# Fitting an antibody to a Rhizobium monooxygenase

How does an antibody hold a surface where acidic and basic side chains lie among hydrophobic ones? Covering an oily group is usually favorable, but covering a charge strips away water that needs replacing. This is the problem posed by a site on an antibiotic biosynthesis monooxygenase from Rhizobium.

Target sequence: MSQQLTVIAHLVTWPEKVDEAKTAMLLLIEKTRSEDGCVDYDLHQDNDNPMEFTFYEIWKNRQAWEEHMEMPYLKEFVARGDEFFEIEPKIRFMAMISGRR

Starting antibody Fv: VH: EVQLLESGGGLVQPGGSLRLSCAASGFDFYIDRMSWVRQAPGKGLEWVSSIRGAGKNTYYADSVKGRFTISRDNSKNTLYLQMNSLRAEDTAVYYCARVAVYSEGNDLYIDVWGQGTTVTVSS VL: QAVLTQPASLSASPGASASLTCTLRSGFNVEEYAVYWYQQKPGSPPQYLLRYKSDSSKQQGSGVPSRFSGSKDASANAGILLISGLQSEDEADYYCMIDDSNRLVFGGGTKLTVL

A model of the two together, with the target as the first chain:
Amino acid sequence: MSQQLTVIAHLVTWPEKVDEAKTAMLLLIEKTRSEDGCVDYDLHQDNDNPMEFTFYEIWKNRQAWEEHMEMPYLKEFVARGDEFFEIEPKIRFMAMISGRR
Amino acid sequence: EVQLLESGGGLVQPGGSLRLSCAASGFDFYIDRMSWVRQAPGKGLEWVSSIRGAGKNTYYADSVKGRFTISRDNSKNTLYLQMNSLRAEDTAVYYCARVAVYSEGNDLYIDVWGQGTTVTVSS
Amino acid sequence: QAVLTQPASLSASPGASASLTCTLRSGFNVEEYAVYWYQQKPGSPPQYLLRYKSDSSKQQGSGVPSRFSGSKDASANAGILLISGLQSEDEADYYCMIDDSNRLVFGGGTKLTVL
Repeated sequence: MSQQLTVIAHLVTWPEKVDEAKTAMLLLIEKTRSEDGCVDYDLHQDNDNPMEFTFYEIWKNRQAWEEHMEMPYLKEFVARGDEFFEIEPKIRFMAMISGRR
Repeated sequence: EVQLLESGGGLVQPGGSLRLSCAASGFDFYIDRMSWVRQAPGKGLEWVSSIRGAGKNTYYADSVKGRFTISRDNSKNTLYLQMNSLRAEDTAVYYCARVAVYSEGNDLYIDVWGQGTTVTVSS
Repeated sequence: QAVLTQPASLSASPGASASLTCTLRSGFNVEEYAVYWYQQKPGSPPQYLLRYKSDSSKQQGSGVPSRFSGSKDASANAGILLISGLQSEDEADYYCMIDDSNRLVFGGGTKLTVL
């Protein structure tokens, strides 16, 4: 059995692109949650800085996340990354050590 | 593992053109910012150009702006440097480099270097 | 335009310490920049050593021994690479670098000789 993978992705939009980027990111949610390997996929906006967003993701294993990155809708989104974000997304791979309820 | 392999170097006359390639493997190429950094014989490192993952934001050193064009083909995991109007001072080893963002800041640095390809511009 | 200046060469004995300076041009404040350090041995590409911005904002490169450390001399407007317990394999060229608004700026490099 493969261990679950936590992915934390931090994104910072251009000041003038907050609403456009938010809309584009929200369109990923339903499609991504429908992927067989997706356990959790949640988008957060910072309470103090509306330009800052975080995806909190849990995948059944690393391969599931890699398959997600190959999906056409995600590739289309990533291809617009320079348009939305003023710096490259920061992505961290982690293991949940506290367990799930 | 992560690998960057440059090619396309060679001998060229002043005023000539050359295109360098860098084959990338072992990572999700289309996400990462890439750079070319050169080193003239017996000299230090000089940043030449950078390109963001989607290929829409590019940056150039003043010494090459208007003569060099950085590009990428994410379907082939390949970075390019088109060098036109070459001059003797462009003679160098050209490194392909992967650029990372510091995890708790916004500063950029090079975390992976290729082995380099040599460009010689001489009569 | 940001410019980093390094002495061309430095010599030190095995077991001693070497302090390599990286001076930022006046008009720019070294305290505002993370200073990156790279090691290059003959015939090889550079390798990332470490980052130093402050004691609370620093990073050691993978596999880089703890005898390599970074600091700053604010009065000299300089980044510092300290190599303690010098070994013969530390003989190399050392470059500092900063990110100045999407432009990577390298110092001219210091040739460290261990004699």

Every structure and outcome here is computed, and none has been checked by experiment. Each design is compared with the template, the best design so far. Numbering runs sequentially along each chain, without an antibody numbering scheme. Antibody residues are marked VH or VL, and unmarked residues belong to the target.

## VH G53→F + S103→W

Problem: VH G53 in CDR-H2 only grazes D82, and VH S103 in CDR-H3 just reaches K90 and R92. Does G53→F + S103→W make a weaker binder?

Solution: No, a far stronger one is predicted, and it becomes the template. VH F53 rests against V78, G81, E88 and P89, while VH W103 lies along K90 and R92. They add backbone hydrogen bonds to E88 and K90, respectively. The rings probably fill empty space, though their contributions cannot be separated.

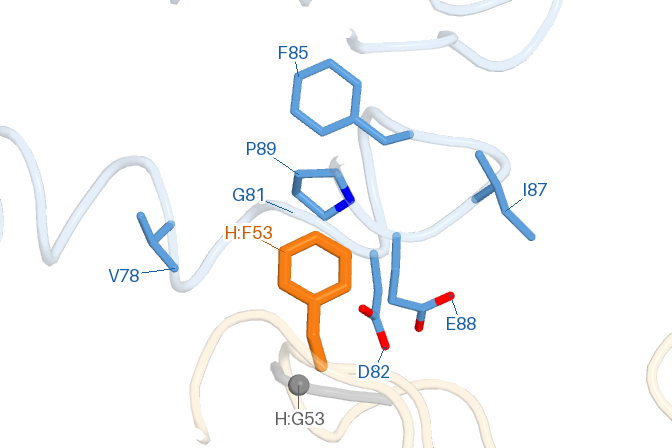
VH G53→F, with the old residue gray and the new orange, near target V78, G81, E88 and P89 in blue. Here and below, any dashes link polar atoms that lie close in one sampled model; the text goes by what most predictions agree on, which may be fewer bonds.

## VH Y30→L + A54→L

Problem: VH Y30 in CDR-H1 touches M69. VH A54 in CDR-H2 fits against A79, G81 and D82. What is the likely effect of leucine at both?

Solution: Likely a large loss in binding, so the template stays. No reliable pose emerges. Leucine may be too bulky so close to the target helix at VH 54, but either mutation could be responsible.

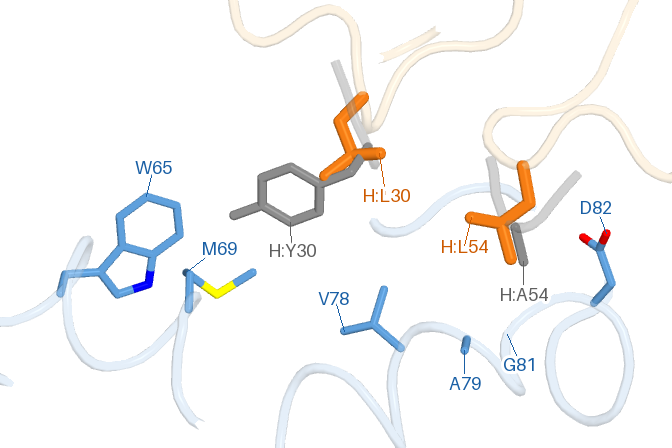
VH Y30→L + A54→L with target M69, A79, G81 and D82.

## VH N57→Y + W103→F

Problem: VH N57 in CDR-H2 touches D82 and makes a backbone hydrogen bond to it, while VH W103 covers K90 and R92. Could N57→Y + W103→F cost some grip?

Solution: No, the predicted grip stays about the same, and the template is kept. VH Y57 meets W14 and D82. VH F103 preserves the tryptophan's contacts, suggesting that a smaller ring can serve.

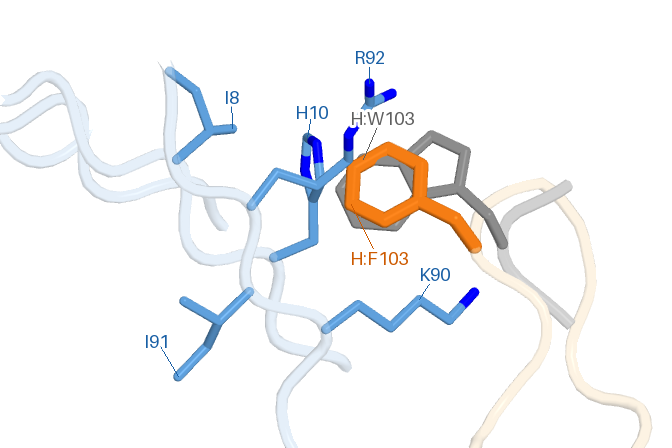
VH W103→F with target K90, I91 and R92.

## VH G55→H + V101→H

Problem: VH G55 in CDR-H2 skims D82, and VH V101 in CDR-H3 sits against I87 and K90. Do two histidines weaken the binder?

Solution: Yes, it is predicted to be far weaker. Without a trustworthy pose, the cause is uncertain. A polar ring may suit I87 poorly, or the CDR-H2 loop may need glycine's flexibility.

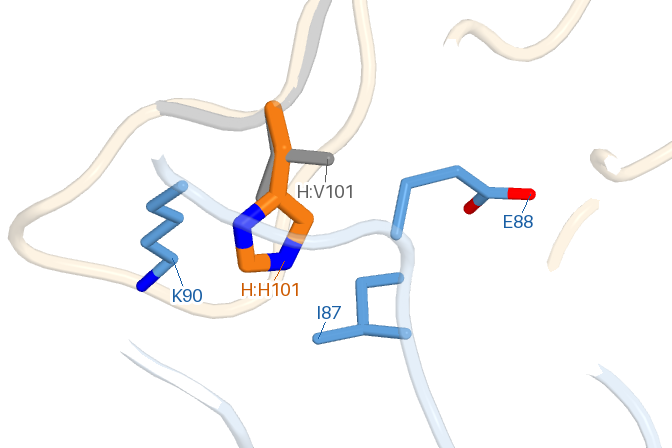
VH V101→H laid onto the template's pose, near target I87, E88 and K90.

## VH N57→Y

Problem: VH N57 still contacts D82 in the template. What is the likely effect of tyrosine here on its own?

Solution: Likely a large loss in binding. VH Y57 now meets W14 and P15 and hydrogen-bonds to E16, while VH R52 loses I87 and VH A54 loses its bond to D82. The ring may pull the loop out of place. The contacts do not explain why it is tolerated alongside VH W103→F.

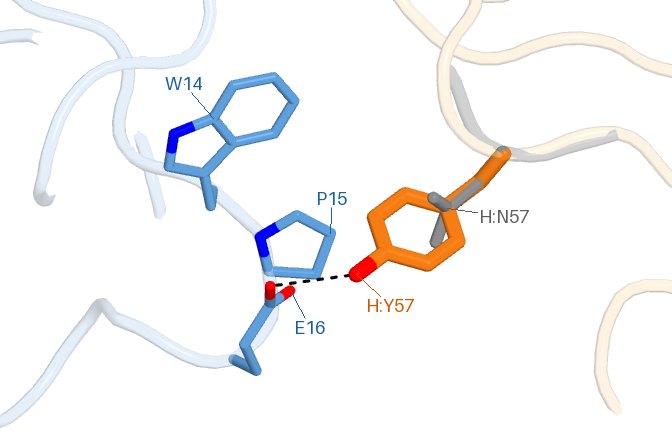
VH N57→Y with the template laid onto the new pose, near target W14, P15 and E16.

## VH D32→L

Problem: VH D32 in CDR-H1 hardly reaches E88. Could leucine loosen the grip?

Solution: No, the predicted grip tightens, and the mutation joins the template. VH L32 also hardly reaches E88, so contacts offer no explanation. Removing a negative charge near a glutamate may help.

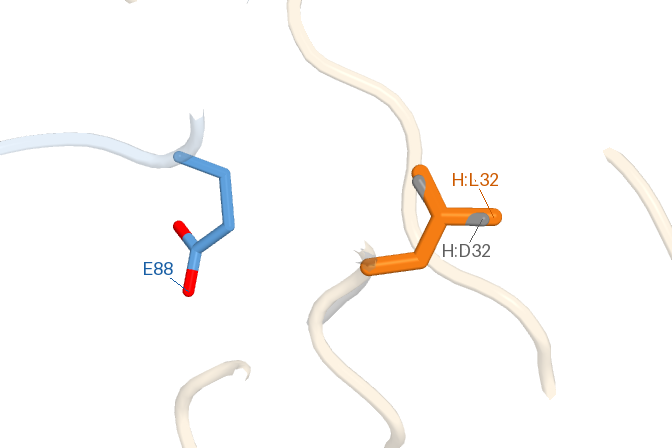
VH D32→L near target E88.

## VH A54→S + N57→R

Problem: VH A54 lies against A79, G81 and D82, and both it and VH N57 make backbone hydrogen bonds to D82. Does A54→S + N57→R give a weaker binder?

Solution: Not weaker, just about equivalent in prediction, so neither mutation is kept. VH S54 hydrogen-bonds to D82, VH R57 keeps its backbone bond and reaches W14, and VH R52 gains a salt bridge to D82. The loop seems to preserve its hold on that aspartate.

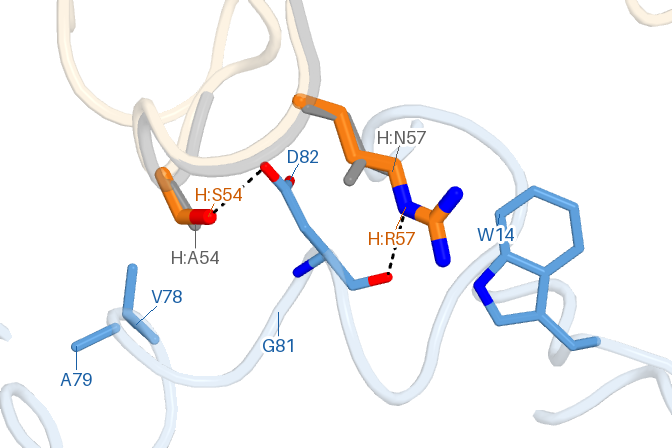
VH A54→S + N57→R with target W14, A79 and D82.

## VH R33→L + G55→N

Problem: VH R33 in CDR-H1 forms a salt bridge with E88, and VH G55 brushes D82. What should we expect from R33→L + G55→N?

Solution: A large predicted loss in binding. The antibody cannot be placed with confidence. Leucine's inability to pair with E88 is a plausible cause, though replacing the glycine may also matter.

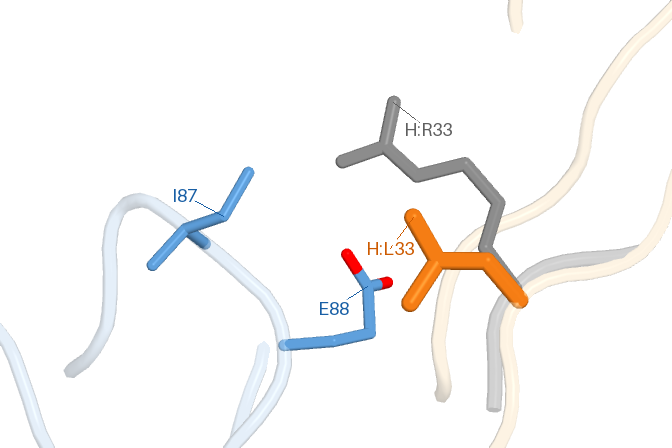
VH R33→L laid onto the template's pose, near target I87 and E88.

## VH R33→S + F53→R

Problem: VH R33 pairs with E88, and VH F53 nestles among V78, G81, E88 and P89. Could R33→S + F53→R cost some grip?

Solution: Yes, the predicted grip loosens greatly. VH R53 takes over the E88 salt bridge, but the pose shifts and CDR-H1 loses its contacts with R62, W65 and M69. A relocated charge apparently cannot replace the original arginine and ring together.

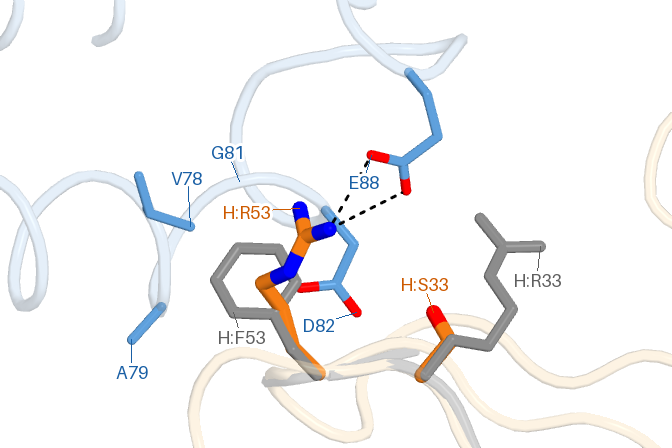
VH R33→S + F53→R with the template laid onto the new pose, near target V78, A79 and E88.

## VH R52→M

Problem: VH R52 in CDR-H2 pairs with E88, touches D82 and I87, and hydrogen-bonds to the backbone of F85 and I87. Does methionine weaken the binder?

Solution: Yes, the modelled binder is far weaker. VH M52 touches W14, D82 and E86 but makes none of those polar bonds, and CDR-H1 loses contacts too. A long nonpolar side chain may cover polar groups without satisfying them.

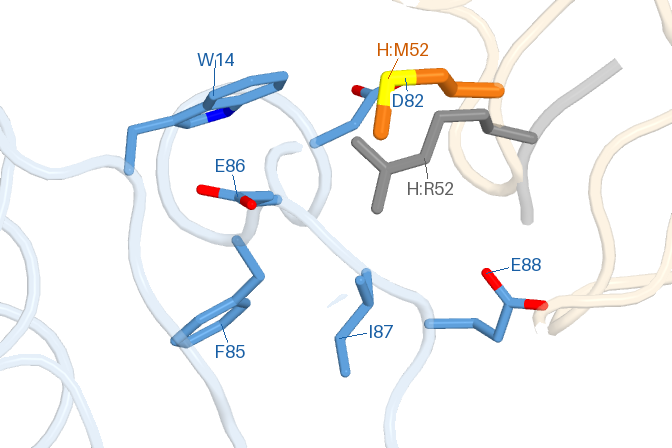
VH R52→M with target D82, F85, I87 and E88.

## VH N57→P

Problem: VH N57 makes a backbone hydrogen bond to D82. What is the likely effect of proline?

Solution: Likely a large loss in binding. VH P57 scarcely meets D82, and VH A54 and VH K56 also lose contacts with it. Proline lacks a backbone NH and restricts the chain, which probably disrupts the loop around this acid.

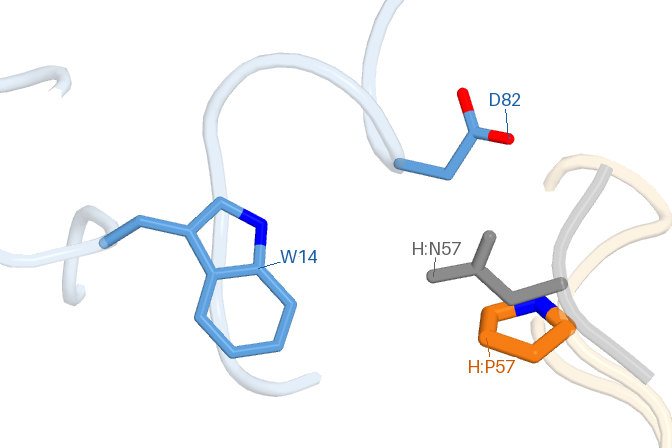
VH N57→P with target W14 and D82.

## VH N106→G

Problem: VH N106 in CDR-H3 leans on I87 and hydrogen-bonds to K90. Could glycine cost some grip?

Solution: Yes, the predicted grip loosens sharply, leaving no dependable pose. Glycine has no side chain to offer either residue and may also make the loop too mobile.

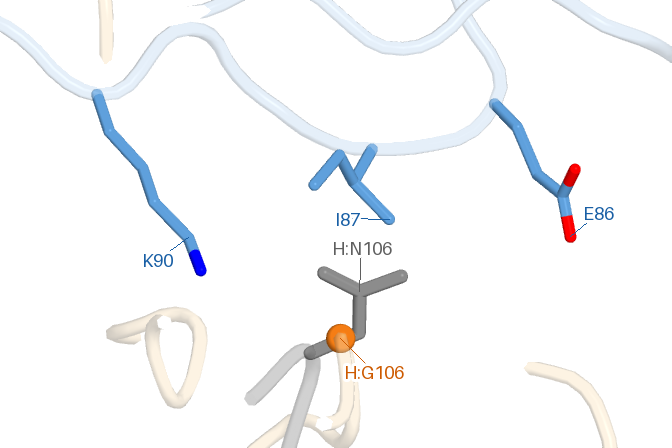
VH N106→G with target E86, I87 and K90.

## VH R33→Y

Problem: VH R33 lies against E88 and balances its charge. Does tyrosine make a weaker binder?

Solution: Yes, a far weaker one is predicted, and its placement is uncertain. Every replacement of this arginine so far has fared badly, and this single mutation points most directly to the importance of its salt bridge.

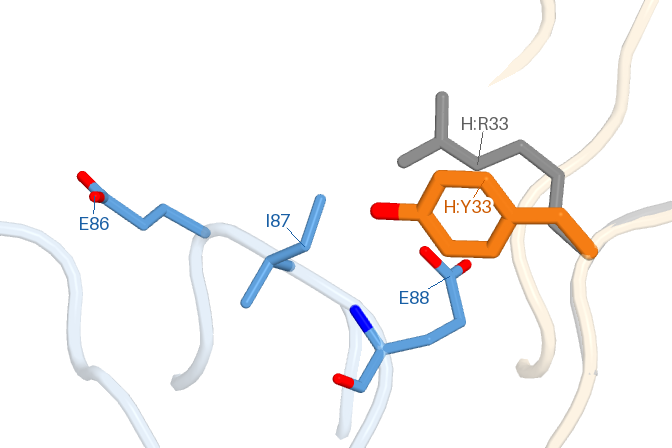
VH R33→Y laid onto the template's pose, near target E86, I87 and E88.

## VH D28→V

Problem: VH D28 in CDR-H1 forms a salt bridge with R62 and touches W65. What is the likely effect of valine?

Solution: Likely a large gain in binding, and this design becomes the template. VH V28 sits against W65 and M69. VH Y30 gains contacts with K75 and V78 and a hydrogen bond to the M69 backbone. Covering this hydrophobic patch appears to be worth more than the lost charge pair.

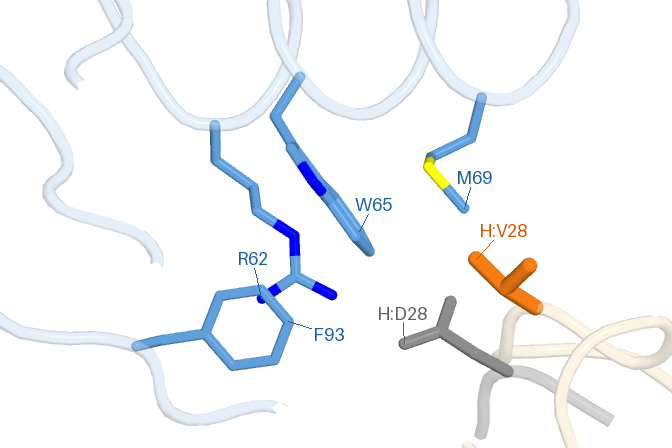
VH D28→V with target R62, W65 and M69.

## VH A54→S + W103→F

Problem: VH A54 meets A79, G81 and D82, while VH W103 now spans I8, K90, I91 and R92. Could A54→S + W103→F loosen the grip?

Solution: No, the computed grip stays much as before, and so the template stands. VH S54 adds hydrogen bonds to D82, while VH F103 gives up only I8. Both changes may be minor, or they may offset each other.

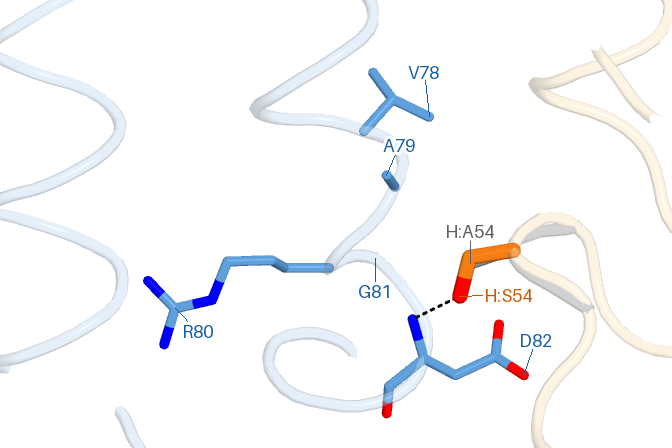
VH A54→S with target A79, G81 and D82.

## VH R52→S

Problem: VH R52 now touches D82 and E86, bonds to the F85 backbone and pairs with E88. Does serine weaken the binder?

Solution: Not weaker, just roughly equivalent in prediction, and the template is unchanged. VH S52 hydrogen-bonds to D82, and VH G55 gains a backbone bond to it as VH N57 loses one. The salt bridge therefore seems dispensable here. Polarity may explain why serine fares better than methionine, although their templates differ.

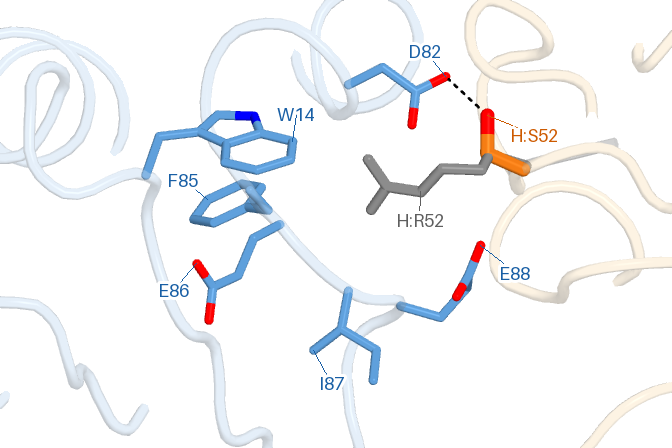
VH R52→S with target D82, F85, E86 and E88.

## VH Y30→R

Problem: VH Y30 lies across M69, K75 and V78 and bonds to the M69 backbone. What is the likely effect of arginine?

Solution: Likely no real change in binding, so tyrosine stays. VH R30 keeps the hydrogen bond and the contacts with K75 and V78. Its new salt bridge with E70 may be offset by repulsion from K75.

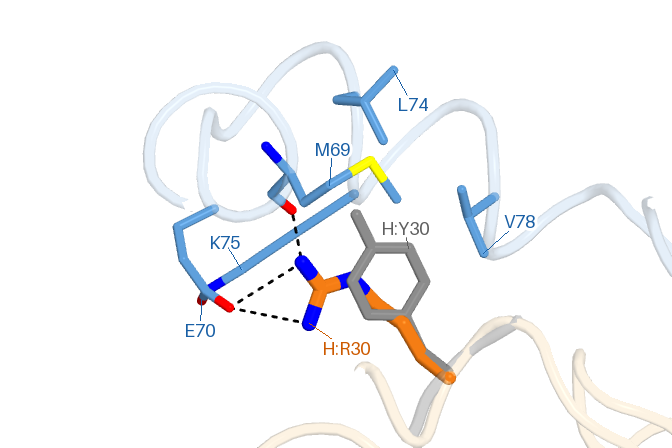
VH Y30→R with target M69, E70, K75 and V78.

## What this target wants from a binder

The best design carries VH D28→V + D32→L + G53→F + S103→W, with VL unchanged. It is predicted to bind far better than the start, through a confidently modelled interface.

Final sequence: VH: EVQLLESGGGLVQPGGSLRLSCAASGFVFYILRMSWVRQAPGKGLEWVSSIRFAGKNTYYADSVKGRFTISRDNSKNTLYLQMNSLRAEDTAVYYCARVAVYWEGNDLYIDVWGQGTTVTVSS VL: QAVLTQPASLSASPGASASLTCTLRSGFNVEEYAVYWYQQKPGSPPQYLLRYKSDSSKQQGSGVPSRFSGSKDASANAGILLISGLQSEDEADYYCMIDDSNRLVFGGGTKLTVL

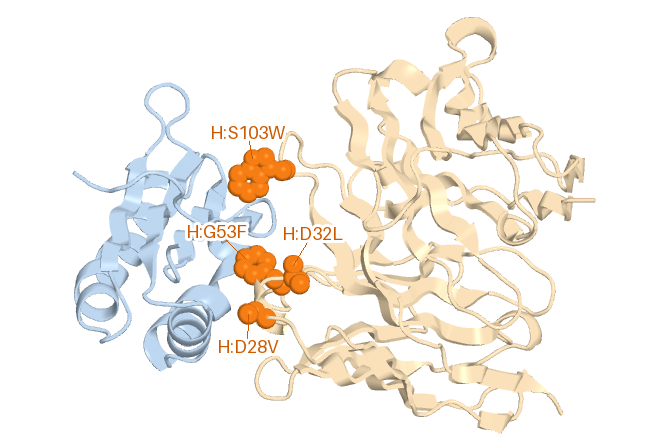
The final complex, with the target pale blue, the antibody pale orange and the mutated side chains as orange spheres.

The predictions favor hydrophobic side chains around a polar center. These include valine at VH 28 against W65 and M69, and aromatic rings, introduced together, at VH 53 by V78 and P89 and at VH 103 along K90 to R92. Tryptophan or phenylalanine appears to serve at VH 103, and tyrosine or arginine at VH 30. Leucine is preferred to aspartate at VH 32.

In the center, they favor arginine at VH 33 for E88, asparagine at VH 106 for K90, and a CDR-H2 backbone free to hydrogen-bond to D82. That loop does best with a polar residue at VH 52 and a small one at VH 54.

They disfavor replacing VH R33, as well as methionine at VH 52, glycine at VH 106 and proline at VH 57, where tyrosine is also risky. VH G55 and VH V101 are safest left alone, although the evidence for both comes only from paired mutations.